Designing an antibody against an Apibacter acetyltransferase

How does an antibody grip a surface where leucines and aromatic rings lie among acids and amides? Covering a greasy side chain is favourable, but stripping water from its polar neighbour has a cost. That is the problem posed by this largely helical site on an acetyltransferase (GNAT) domain-containing protein from Apibacter.

The target sequence is: MKFEKLNLLDLNEVIFIENIYTKSFPVEERRPTDKMFKIYEDYKDKFKILLCIKDNERIGFITYWKLNNFIFIEHFAISSDYRRLGYGSKIMQLFIKKISLPIVLEVEPPSSHWDERRIIFYERLGFKLWNTIEYMQPSYHQDGKSYPMKLMSLREINIDKEYQNVINLIHSEVYHV

The starting antibody Fv is: VH: QVQLVQSGAEVKKPGSSVKVSCKASGGSISDYAISWVRQAPGQGLEWMGWIDPGDGKTNYAQKFQGRVIITADESSNTAYMELNSLKSEDTAVYYCAKGPYYQDRSKRKSFIGILDIWGQGTMVTVSS VL: DIVLTQTPLSLPVSLGDQASISCRSSQSLVDADGGIRLHWYLQKPGQSPKLLIYKASRRYSGVPDRFSGSGSGTDFTLKISRVEAEDLGVYFCSQESEDERITFGAGTKLELK

Folding the sequences together gives this model.
Amino acid sequence: MKFEKLNLLDLNEVIFIENIYTKSFPVEERRPTDKMFKIYEDYKDKFKILLCIKDNERIGFITYWKLNNFIFIEHFAISSDYRRLGYGSKIMQLFIKKISLPIVLEVEPPSSHWDERRIIFYERLGFKLWNTIEYMQPSYHQDGKSYPMKLMSLREINIDKEYQNVINLIHSEVYHV
Amino acid sequence: QVQLVQSGAEVKKPGSSVKVSCKASGGSISDYAISWVRQAPGQGLEWMGWIDPGDGKTNYAQKFQGRVIITADESSNTAYMELNSLKSEDTAVYYCAKGPYYQDRSKRKSFIGILDIWGQGTMVTVSS
Amino acid sequence: DIVLTQTPLSLPVSLGDQASISCRSSQSLVDADGGIRLHWYLQKPGQSPKLLIYKASRRYSGVPDRFSGSGSGTDFTLKISRVEAEDLGVYFCSQESEDERITFGAGTKLELK
């Protein structure tokens, strides 16, 4: 398994991501596809899109932000054709190994068995849930809405001292608020 | 980035055949669908057919069925279009162009009619 | 075969004008899953066609955001918010059918007044 940077001039890659992105994330959980690709084109030093490759086949993608001294994973999806084969765990392990900085991501608060399974998935990879921090995810759609979520992190972050700075960076850089 | 380079201009007599080549560089033609499109002088674009170079599957426009043969050679990274029984109305610029596939859940490739990179065109003149 | 009708066939403009080009299909170009099978190309004088917009509204990489595409069903529009000299040429819409065949519109020539 390996990663390849998205090449916007290769429509095989672009259409692959468009299909998974729109099928995997409801409209409220993502920006429009064209806007995501424009951000990638305009902010290459901060916003990254990687294709996940197994045996010369595209199996998924990951998008992330380099925010000062940590990484924020925005979207991660494996194609439905490759789910339930353990590839999500293997790809995330490979990504973690590639990255030396602390890694932060958002998860749904634990209310359904799916929410709990996702938290357990990341806990098995070494992530810590920020149990005591209230976090509101801004809307992608400038509608004044926000959504209760939880943050998880991998590697050393002093949560008690840094949590507000981390949240402020995510809100300003990723959500532009 | 993939580039497509076509063979040079040709002058042909009615009733003869022409074979135009389209060589890819910067990538493998097996990764894409290759279409052929022609444009008569002062006219619009007319699609002739496509090939999947990976398995040799072709699809031809009904107008050209029986006269056009589209082939590909992976070892030379080149696609070809042969047009038989030429008439004066076949005088045109002939373009090759590449496009993506849609890969569904069963891993089968489906043609997508998007032509993102075009060759420079080959003028074919049919005159007596 | 699916027929694409472009209007106008000739569109004289001044630089800085807004331009709008229509493409009408004889059949719906929307798939059962909502995919749209309509695309736009620009052919500048003496050049090969170049992709501008795919799936009705998605800009190809490197295409300026003054170009926008819209439409549904059978009626589609390409807009240029402010025409520049490099935008002059012939615009073609295209479609692919469910039997994997392509047709083009007749073209719209964008030219200076």
């Amino acid at each position: 398994m390996k990663f390849e940077k998205l090449n916007l001039l290769d429509l095989n890659e672009v259409i692959f991501i468009e299909n998974i992105y729109t099928k995997s994330f409801p409209v409220e959980e993502r920006r429009p596809t064209d806007k995501m690709f424009k951000i990638y084109e305009d902010y290459k030093d901060k916003f990254k899109i990687l294709l996940c490759i197994k045996d010369n086949e595209r199996i998924g993608f990951i998008t992330y932000w380099k925010l000062n001294n940590f990484i924020f994973i925005e979207h991660f999806a494996i194609s439905s054709d490759y789910r339930r084969l353990g590839y999500g765990s293997k790809i995330m392990q490979l990504f973690i190994k590639k990255i030396s900085l602390p890694i932060v991501l958002e998860v749904e608060p634990p209310s359904s068995h799916w929410d709990e399974r996702r938290i357990i998935f990341y806990e098995r990879l070494g992530f810590k849930l920020w149990n005591t921090i209230e976090y509101m995810q801004p809307s992608y759609h400038q509608d004044g809405k926000s959504y209760p979520m939880k943050l998880m992190s991998l590697r050393e972050i002093n949560i008690d001292k840094e949590y507000q700075n981390v949240i402020n960076l995510i809100h300003s850089e990723v959500y532009h608020v | 980035q993939v580039q497509l380079v076509q063979s040079g201009a040709e002058v042909k007599k009615p009733g003869s055949s022409v074979k135009v080549s389209c060589k890819a560089s910067g990538g493998s033609i097996s990764d894409y669908a290759i279409s052929w499109v022609r444009q008569a002088p002062g006219q619009g674009l007319e699609w002739m057919g496509w090939i999947d170079p990976g398995d040799g599957k072709t699809n031809y426009a009904q107008k050209f069925q029986g006269r056009v043969i589209i082939t590909a050679d992976e070892s030379s990274n080149t696609a070809y279009m042969e047009l038989n029984s030429l008439k004066s109305e076949d005088t045109a610029v002939y373009y090759c162009a590449k496009g993506p596939y849609y890969q569904d859940r069963s891993k089968r490739k489906s043609f997508i009619g998007i032509l993102d990179i075009w060759g420079q065109g080959t003028m074919v003149t049919v005159s007596s | 075969d699916i027929v694409l009708t472009q209007t106008p066939l000739s569109l004289p403009v001044s630089l800085g004008d807004q331009a709008s080009i229509s493409c009408r299909s004889s059949q719906s170009l929307v798939d059962a899953d909502g995919g749209i099978r309509l695309h736009w190309y620009l052919q500048k004088p003496g050049q090969s066609p170049k992709l501008l917009i795919y799936k009705a509204s998605r800009r190809y990489s490197g295409v300026p955001d003054r170009f926008s595409g819209s439409g549904s069903g059978t009626d589609f529009t390409l807009k240029i918010s402010r025409v520049e000299a490099e935008d002059l040429g012939v615009y073609f819409c295209s479609q692919e059918s469910e039997d994997e065949r392509i047709t083009f519109g007749a073209g719209t020539k964008l030219e200076l007044k």

Residues are numbered sequentially along each chain, not by an antibody scheme. Every structure here, and every gain, loss or tie in binding, is a computed estimate rather than a measurement. Each trial changes the best design so far, initially the starting Fv, which has no reliably predicted position on the target.

How would you categorise heavy-chain D104G: affinity-enhancing, affinity-reducing or neutral? The aspartate sits in CDR-H3, with no contacts we can yet assign. The prediction is affinity-reducing. The variant cannot be placed reliably either, so contacts offer no explanation, and the aspartate stays.

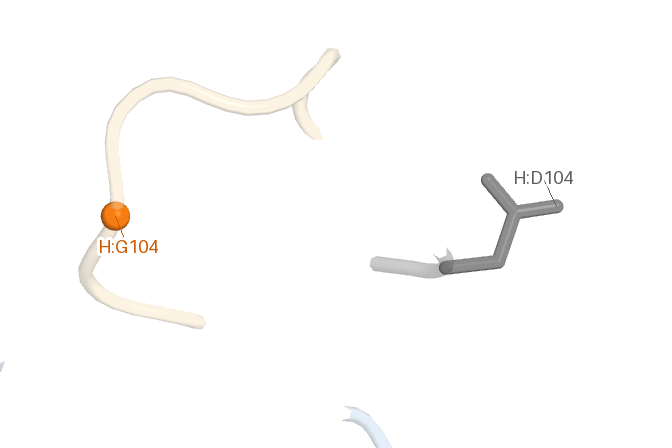
Heavy-chain D104G is shown with the old side chain gray and the new residue orange; target residues, blue in other close-ups, are too distant to draw. Only one of the repeated predictions is pictured each time, with dashes for its possible hydrogen bonds; the text follows the consensus of the predictions, so the two can differ.

Does light-chain S61G improve binding, or is it a liability? This CDR-L2 serine also has no assignable partner. Neither: predicted binding is about the same. Removing the small side chain leaves the placement uncertain, and we keep the starting design.

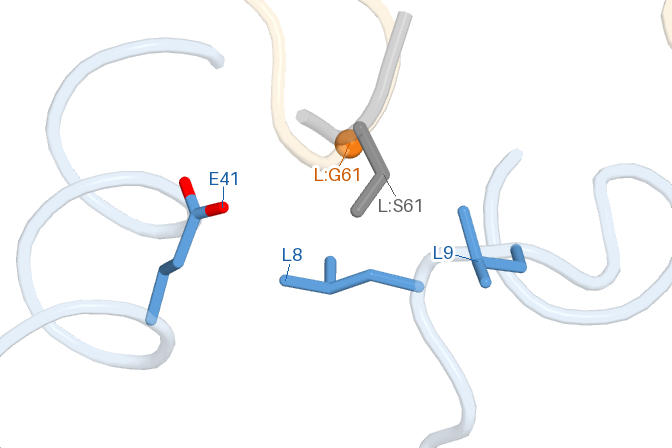
Light-chain S61G is shown with target L8, L9 and E41.

What is the likely effect of heavy-chain Y101T + light-chain S61Y? Neither old residue has defined contacts. Likely a large gain in predicted binding, and both changes are carried forward.

The antibody now settles onto the target. Heavy-chain T101, in CDR-H3, makes a backbone hydrogen bond to target N12. Light-chain Y61 lies against target L8, L9 and E41 and hydrogen-bonds to E41. Tyrosine plausibly suits this mixed patch, offering a ring to the leucines and a hydroxyl to the acid, but this trial cannot divide the credit between the changes.

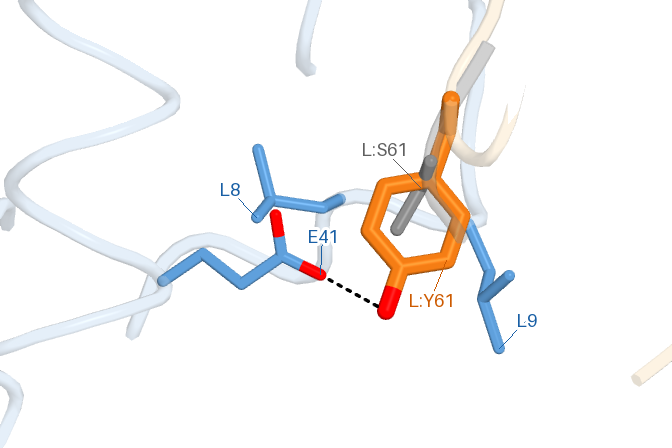
Light-chain S61Y is shown beside target L8, L9 and E41.

Consider heavy-chain I112Y + light-chain Y60D. The CDR-H3 isoleucine touches target I15, and the CDR-L2 tyrosine touches target L11. Does the pair raise, lower or preserve binding? It lowers predicted binding sharply and is dropped. No dependable complex remains. A larger ring may crowd I15, or a carboxylate may be a poor neighbour for L11, or both.

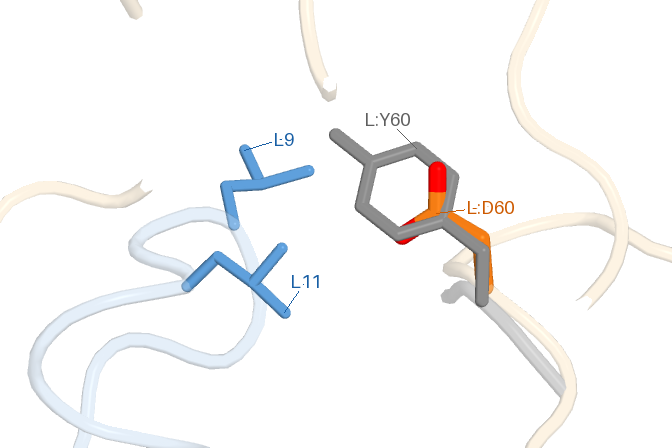
Light-chain Y60D is overlaid on the earlier complex, near target L9 and L11.

Is the heavy-chain T101Q variant a poorer binder than the best design so far? The threonine's contact is its backbone hydrogen bond to target N12. Yes, the variant is predicted to be far poorer, and its placement becomes uncertain. Glutamine has the same backbone atoms to offer, so that contact does not explain the loss. Threonine stays.

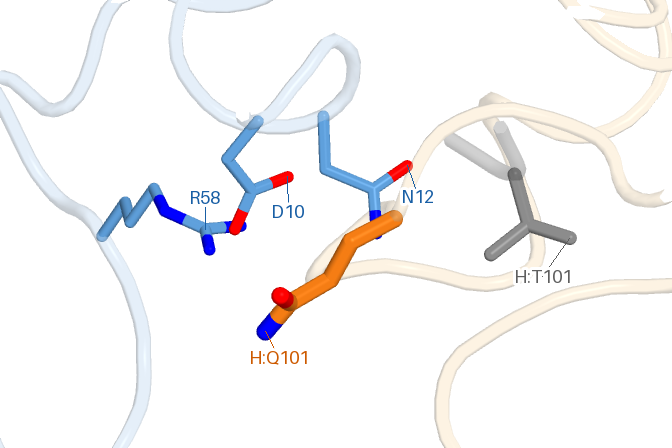
Heavy-chain T101Q is overlaid on the earlier complex, with target D10, N12 and R58.

Heavy-chain D116, at the base of CDR-H3, rests against target L11. Would you class D116L as enhancing, reducing or neutral for affinity? Strongly reducing, by prediction, with no settled binding position, so it is discarded. Leucine beside leucine sounds attractive, but the aspartate may have another job, perhaps shaping the loop through polar interactions.

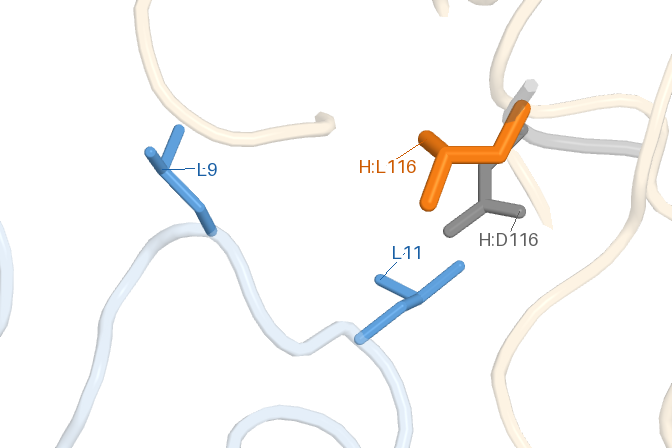
Heavy-chain D116L is shown with target L9 and L11.

Is heavy-chain D116S + light-chain Y54E an improvement or a liability? Both old residues touch target L11, and the framework tyrosine also lies against target E18 and hydrogen-bonds to it. The pair is a severe predicted liability and is not kept. The complex loses its definition. Glutamate would put a negative charge beside E18, and serine removes the heavy-chain carboxylate; either could be responsible.

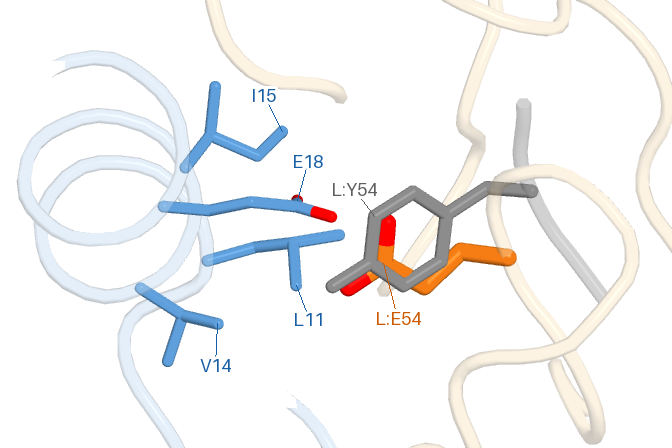
Light-chain Y54E is shown with target L11, V14, I15 and E18.

What should we expect from light-chain Y61W, given that the tyrosine covers target L8, L9 and E41 and hydrogen-bonds to E41? A loss in computed binding, so tyrosine stays. Tryptophan touches the same residues and also hydrogen-bonds to E41, so the contacts alone do not explain the difference. Its bulkier ring may simply fit less comfortably.

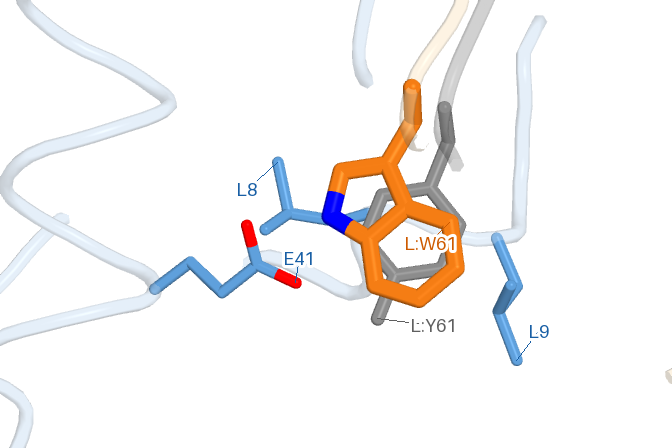
Light-chain Y61W is shown against target L8, L9 and E41.

Take heavy-chain S106A, at a CDR-H3 serine with no consistent partner on the target. Does binding rise, fall or hold? In the model it holds. Alanine finds no regular partner either, so the hydroxyl probably contributes little in this design. With nothing gained, we keep serine.

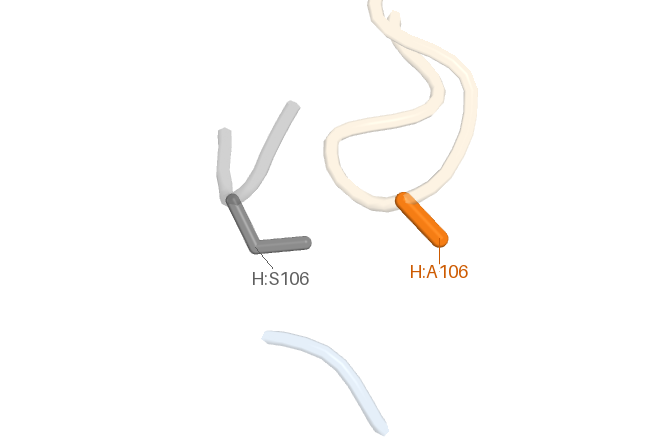
Heavy-chain S106A is shown with the earlier binder overlaid on the new complex and no target residue near enough to draw.

Does heavy-chain R105L + light-chain Y61M make a poorer binder than the best design so far? The CDR-H3 arginine leans on target Y82, while the tyrosine occupies the target's L8, L9 and E41 patch. Yes, predicted binding falls steeply, and the pair is rejected. No convincing arrangement is found. Methionine's side chain has neither a ring nor a hydrogen-bond donor for E41, which may matter, although the heavy-chain change could contribute too.

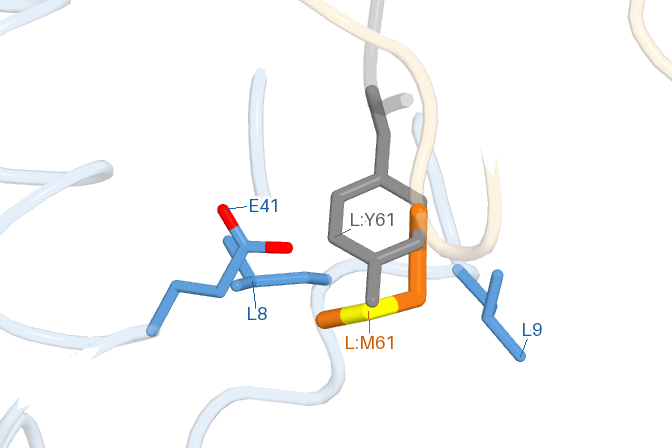
Light-chain Y61M is shown with target L8, L9 and E41.

Where does heavy-chain T101Y + R105G belong: enhancing, reducing or neutral? The threonine's backbone bonds to target N12, and the arginine touches target Y82. Predicted affinity is about unchanged, and the pair is not adopted.

The restored tyrosine keeps the backbone bond, while glycine only grazes target E57, R58, S79 and Y82. Nearby, heavy-chain D104 gains a hydrogen bond to target S79, and heavy-chain K107 meets target D81, so the loop may compensate by rearranging. Threonine is evidently dispensable in this setting. That hints that light-chain Y61 drives the earlier gain, though the accompanying glycine prevents a clean comparison.

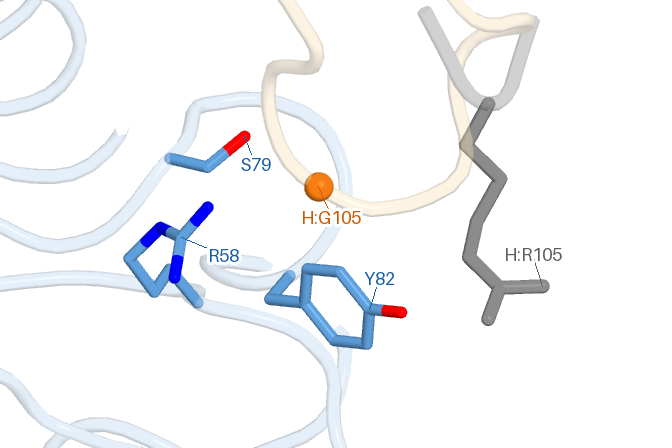
Heavy-chain R105G is shown near target R58, S79 and Y82, with the earlier binder overlaid on the new complex.

Does light-chain Y54V help or hinder? Recall that this framework tyrosine spans target L11 and E18 and hydrogen-bonds to the acid. It greatly hinders predicted binding and is dropped. The antibody no longer has a clear position on the target. Valine is hydrophobic but short, with no hydroxyl, so this single change suggests that tyrosine's reach, its hydrogen bond or both matter.

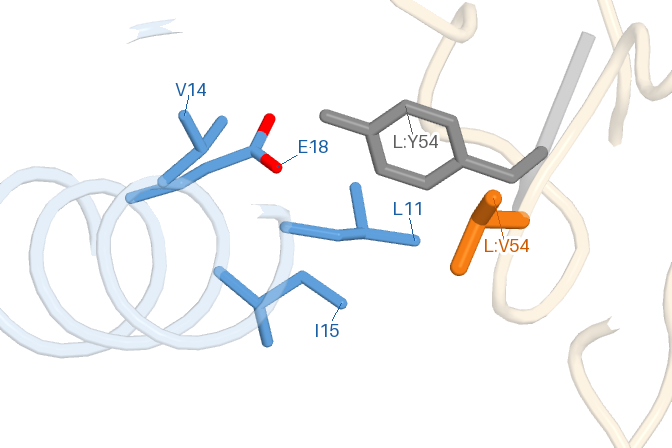
Light-chain Y54V is shown with target L11, V14, I15 and E18.

Light-chain R59, in CDR-L2, forms a salt bridge with target D34. What is R59I likely to do? It makes no real difference to computed binding, and arginine stays. Isoleucine merely brushes D34. The bridge may be worth little overall, as often happens when two charges could interact almost as well with water.

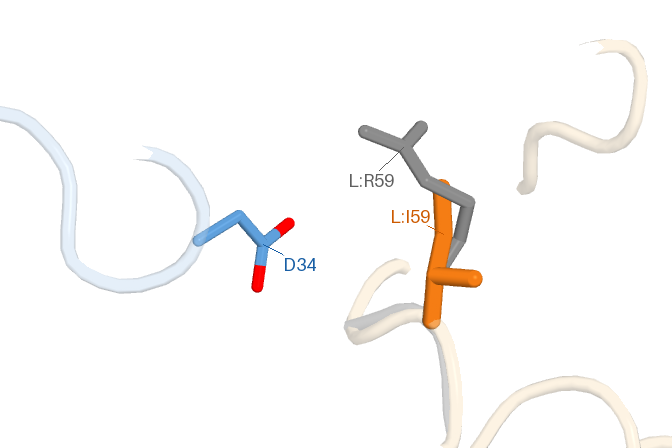
Light-chain R59I is shown with target D34.

Now consider heavy-chain T101A + light-chain R59K, at the backbone bond to target N12 and the salt bridge to target D34. Is binding raised, lowered or preserved? Lowered, according to the prediction, so neither change is kept. Alanine retains the backbone bond, while lysine has no lasting target contact. Since isoleucine also gives up the bridge without penalty, that loss is an unconvincing explanation. Alanine may alter the loop's preferred shape, but the contacts do not settle it.

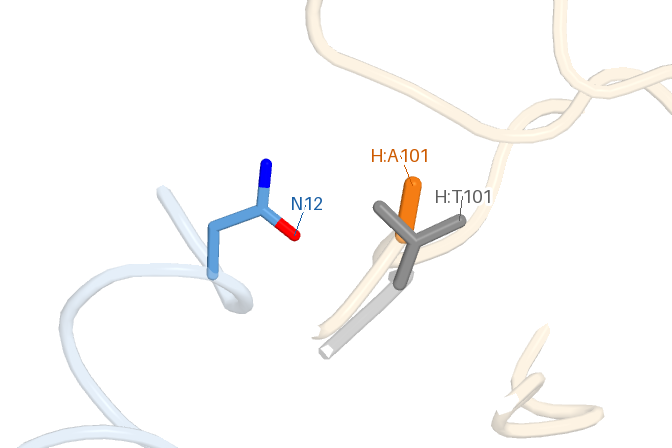
Heavy-chain T101A is shown with target N12.

Is heavy-chain D116I + light-chain Y61R a poorer binder than the best design so far? The aspartate adjoins target L11, and the tyrosine covers target L8, L9 and E41. Yes, a much poorer one by prediction, with no trustworthy complex, and it is set aside. Arginine could in principle pair with E41 but may cover the leucines badly. The heavy-chain aspartate is also gone again, so the blame cannot be assigned.

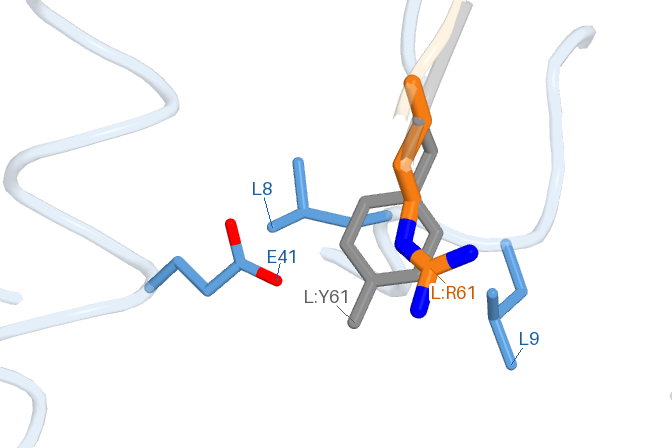
Light-chain Y61R is shown with target L8, L9 and E41.

How would you classify light-chain Y60R, which replaces the CDR-L2 ring resting on target L11: enhancing, reducing or neutral? It is predicted to enhance affinity and is carried forward. Arginine still lies against L11 and adds hydrogen bonds to the backbone of target L8 and L9. Its hydrocarbon stem probably preserves the greasy contact while its tip donates to backbone carbonyls. Aspartate, tried here earlier in a pair, is ill equipped for either job.

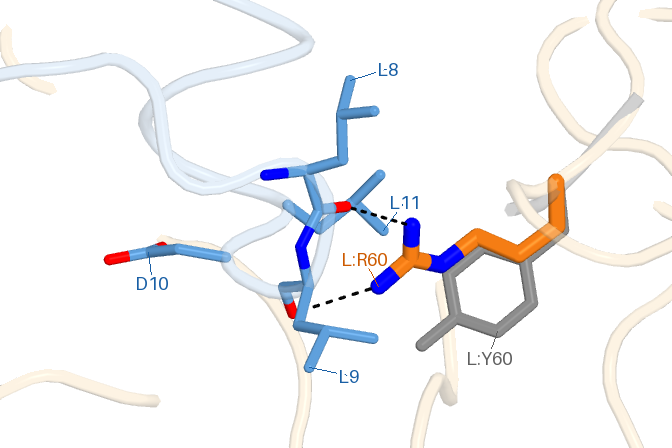
Light-chain Y60R is shown with target L8, L9, D10 and L11.

Does heavy-chain D104T + light-chain I102V improve binding, or is it a liability? The aspartate now sits close to target D81, another acid, and the CDR-L3 isoleucine has no regular target contact. The pair improves predicted binding, and both changes are kept.

Heavy-chain T104 hydrogen-bonds to target D81 and nestles against D81 and Y82. Heavy-chain Y102 gains contacts with target F16 and N19, including a hydrogen bond to N19, while light-chain R59 loses its bridge to target D34. Trading repulsion for a hydrogen bond is a plausible cause. Glycine also removes that charge and fares worse, but it offers no hydroxyl and is tried only in the unsettled starting design. The valine has no consistent target contact, yet an indirect contribution cannot be excluded.

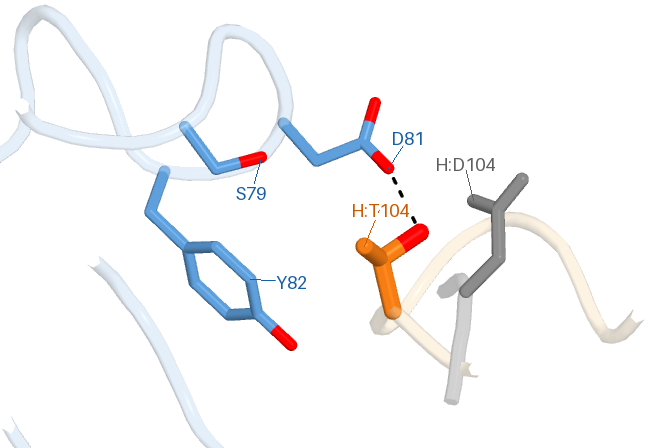
Heavy-chain D104T is shown with target S79, D81 and Y82.

The best design overall carries heavy-chain Y101T + D104T and light-chain Y60R + S61Y + I102V. It is predicted to bind far better than the start, with moderate confidence in the modelled interface.

Its sequence is: VH: QVQLVQSGAEVKKPGSSVKVSCKASGGSISDYAISWVRQAPGQGLEWMGWIDPGDGKTNYAQKFQGRVIITADESSNTAYMELNSLKSEDTAVYYCAKGPTYQTRSKRKSFIGILDIWGQGTMVTVSS VL: DIVLTQTPLSLPVSLGDQASISCRSSQSLVDADGGIRLHWYLQKPGQSPKLLIYKASRRRYGVPDRFSGSGSGTDFTLKISRVEAEDLGVYFCSQESEDERVTFGAGTKLELK

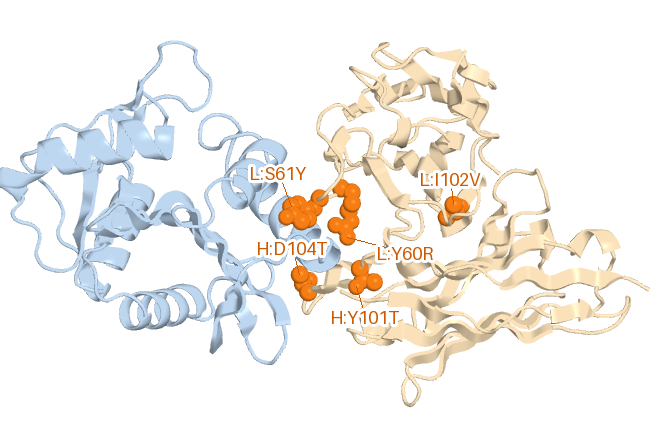
The whole final complex is shown with the target pale blue, the binder pale orange and the side chains that differ from the start as orange spheres.

So what does this target want? On the light chain, the predictions favour side chains that combine a surface for leucine with a polar tip. Tyrosine at 61 covers target L8, L9 and E41, although its hydrogen bond to E41 is not evident in the final model. Arginine at 60 lies along target L9 and L11 and bonds to the L9 backbone. Tyrosine at 54 spans target L11 and E18, and light-chain R58 adds a salt bridge to that glutamate.

On the heavy chain, the predictions favour keeping aspartate at 116, threonine over glutamine at 101, and probably a small, uncharged hydrogen-bond donor at 104, facing target D81. Heavy-chain P100, Y102 and F111 cover the target helix from L11 to N19, though no trial tests them, and heavy-chain R105 rests on target Y82.

The predictions argue against shrinking light-chain Y54, enlarging light-chain Y61, or making heavy-chain D116 greasy just because its neighbour is. Less directly, since the evidence comes from paired changes, they discourage new acids at light-chain 54 and 60 and an acid facing target D81. They give little reason to protect the salt bridge to target D34.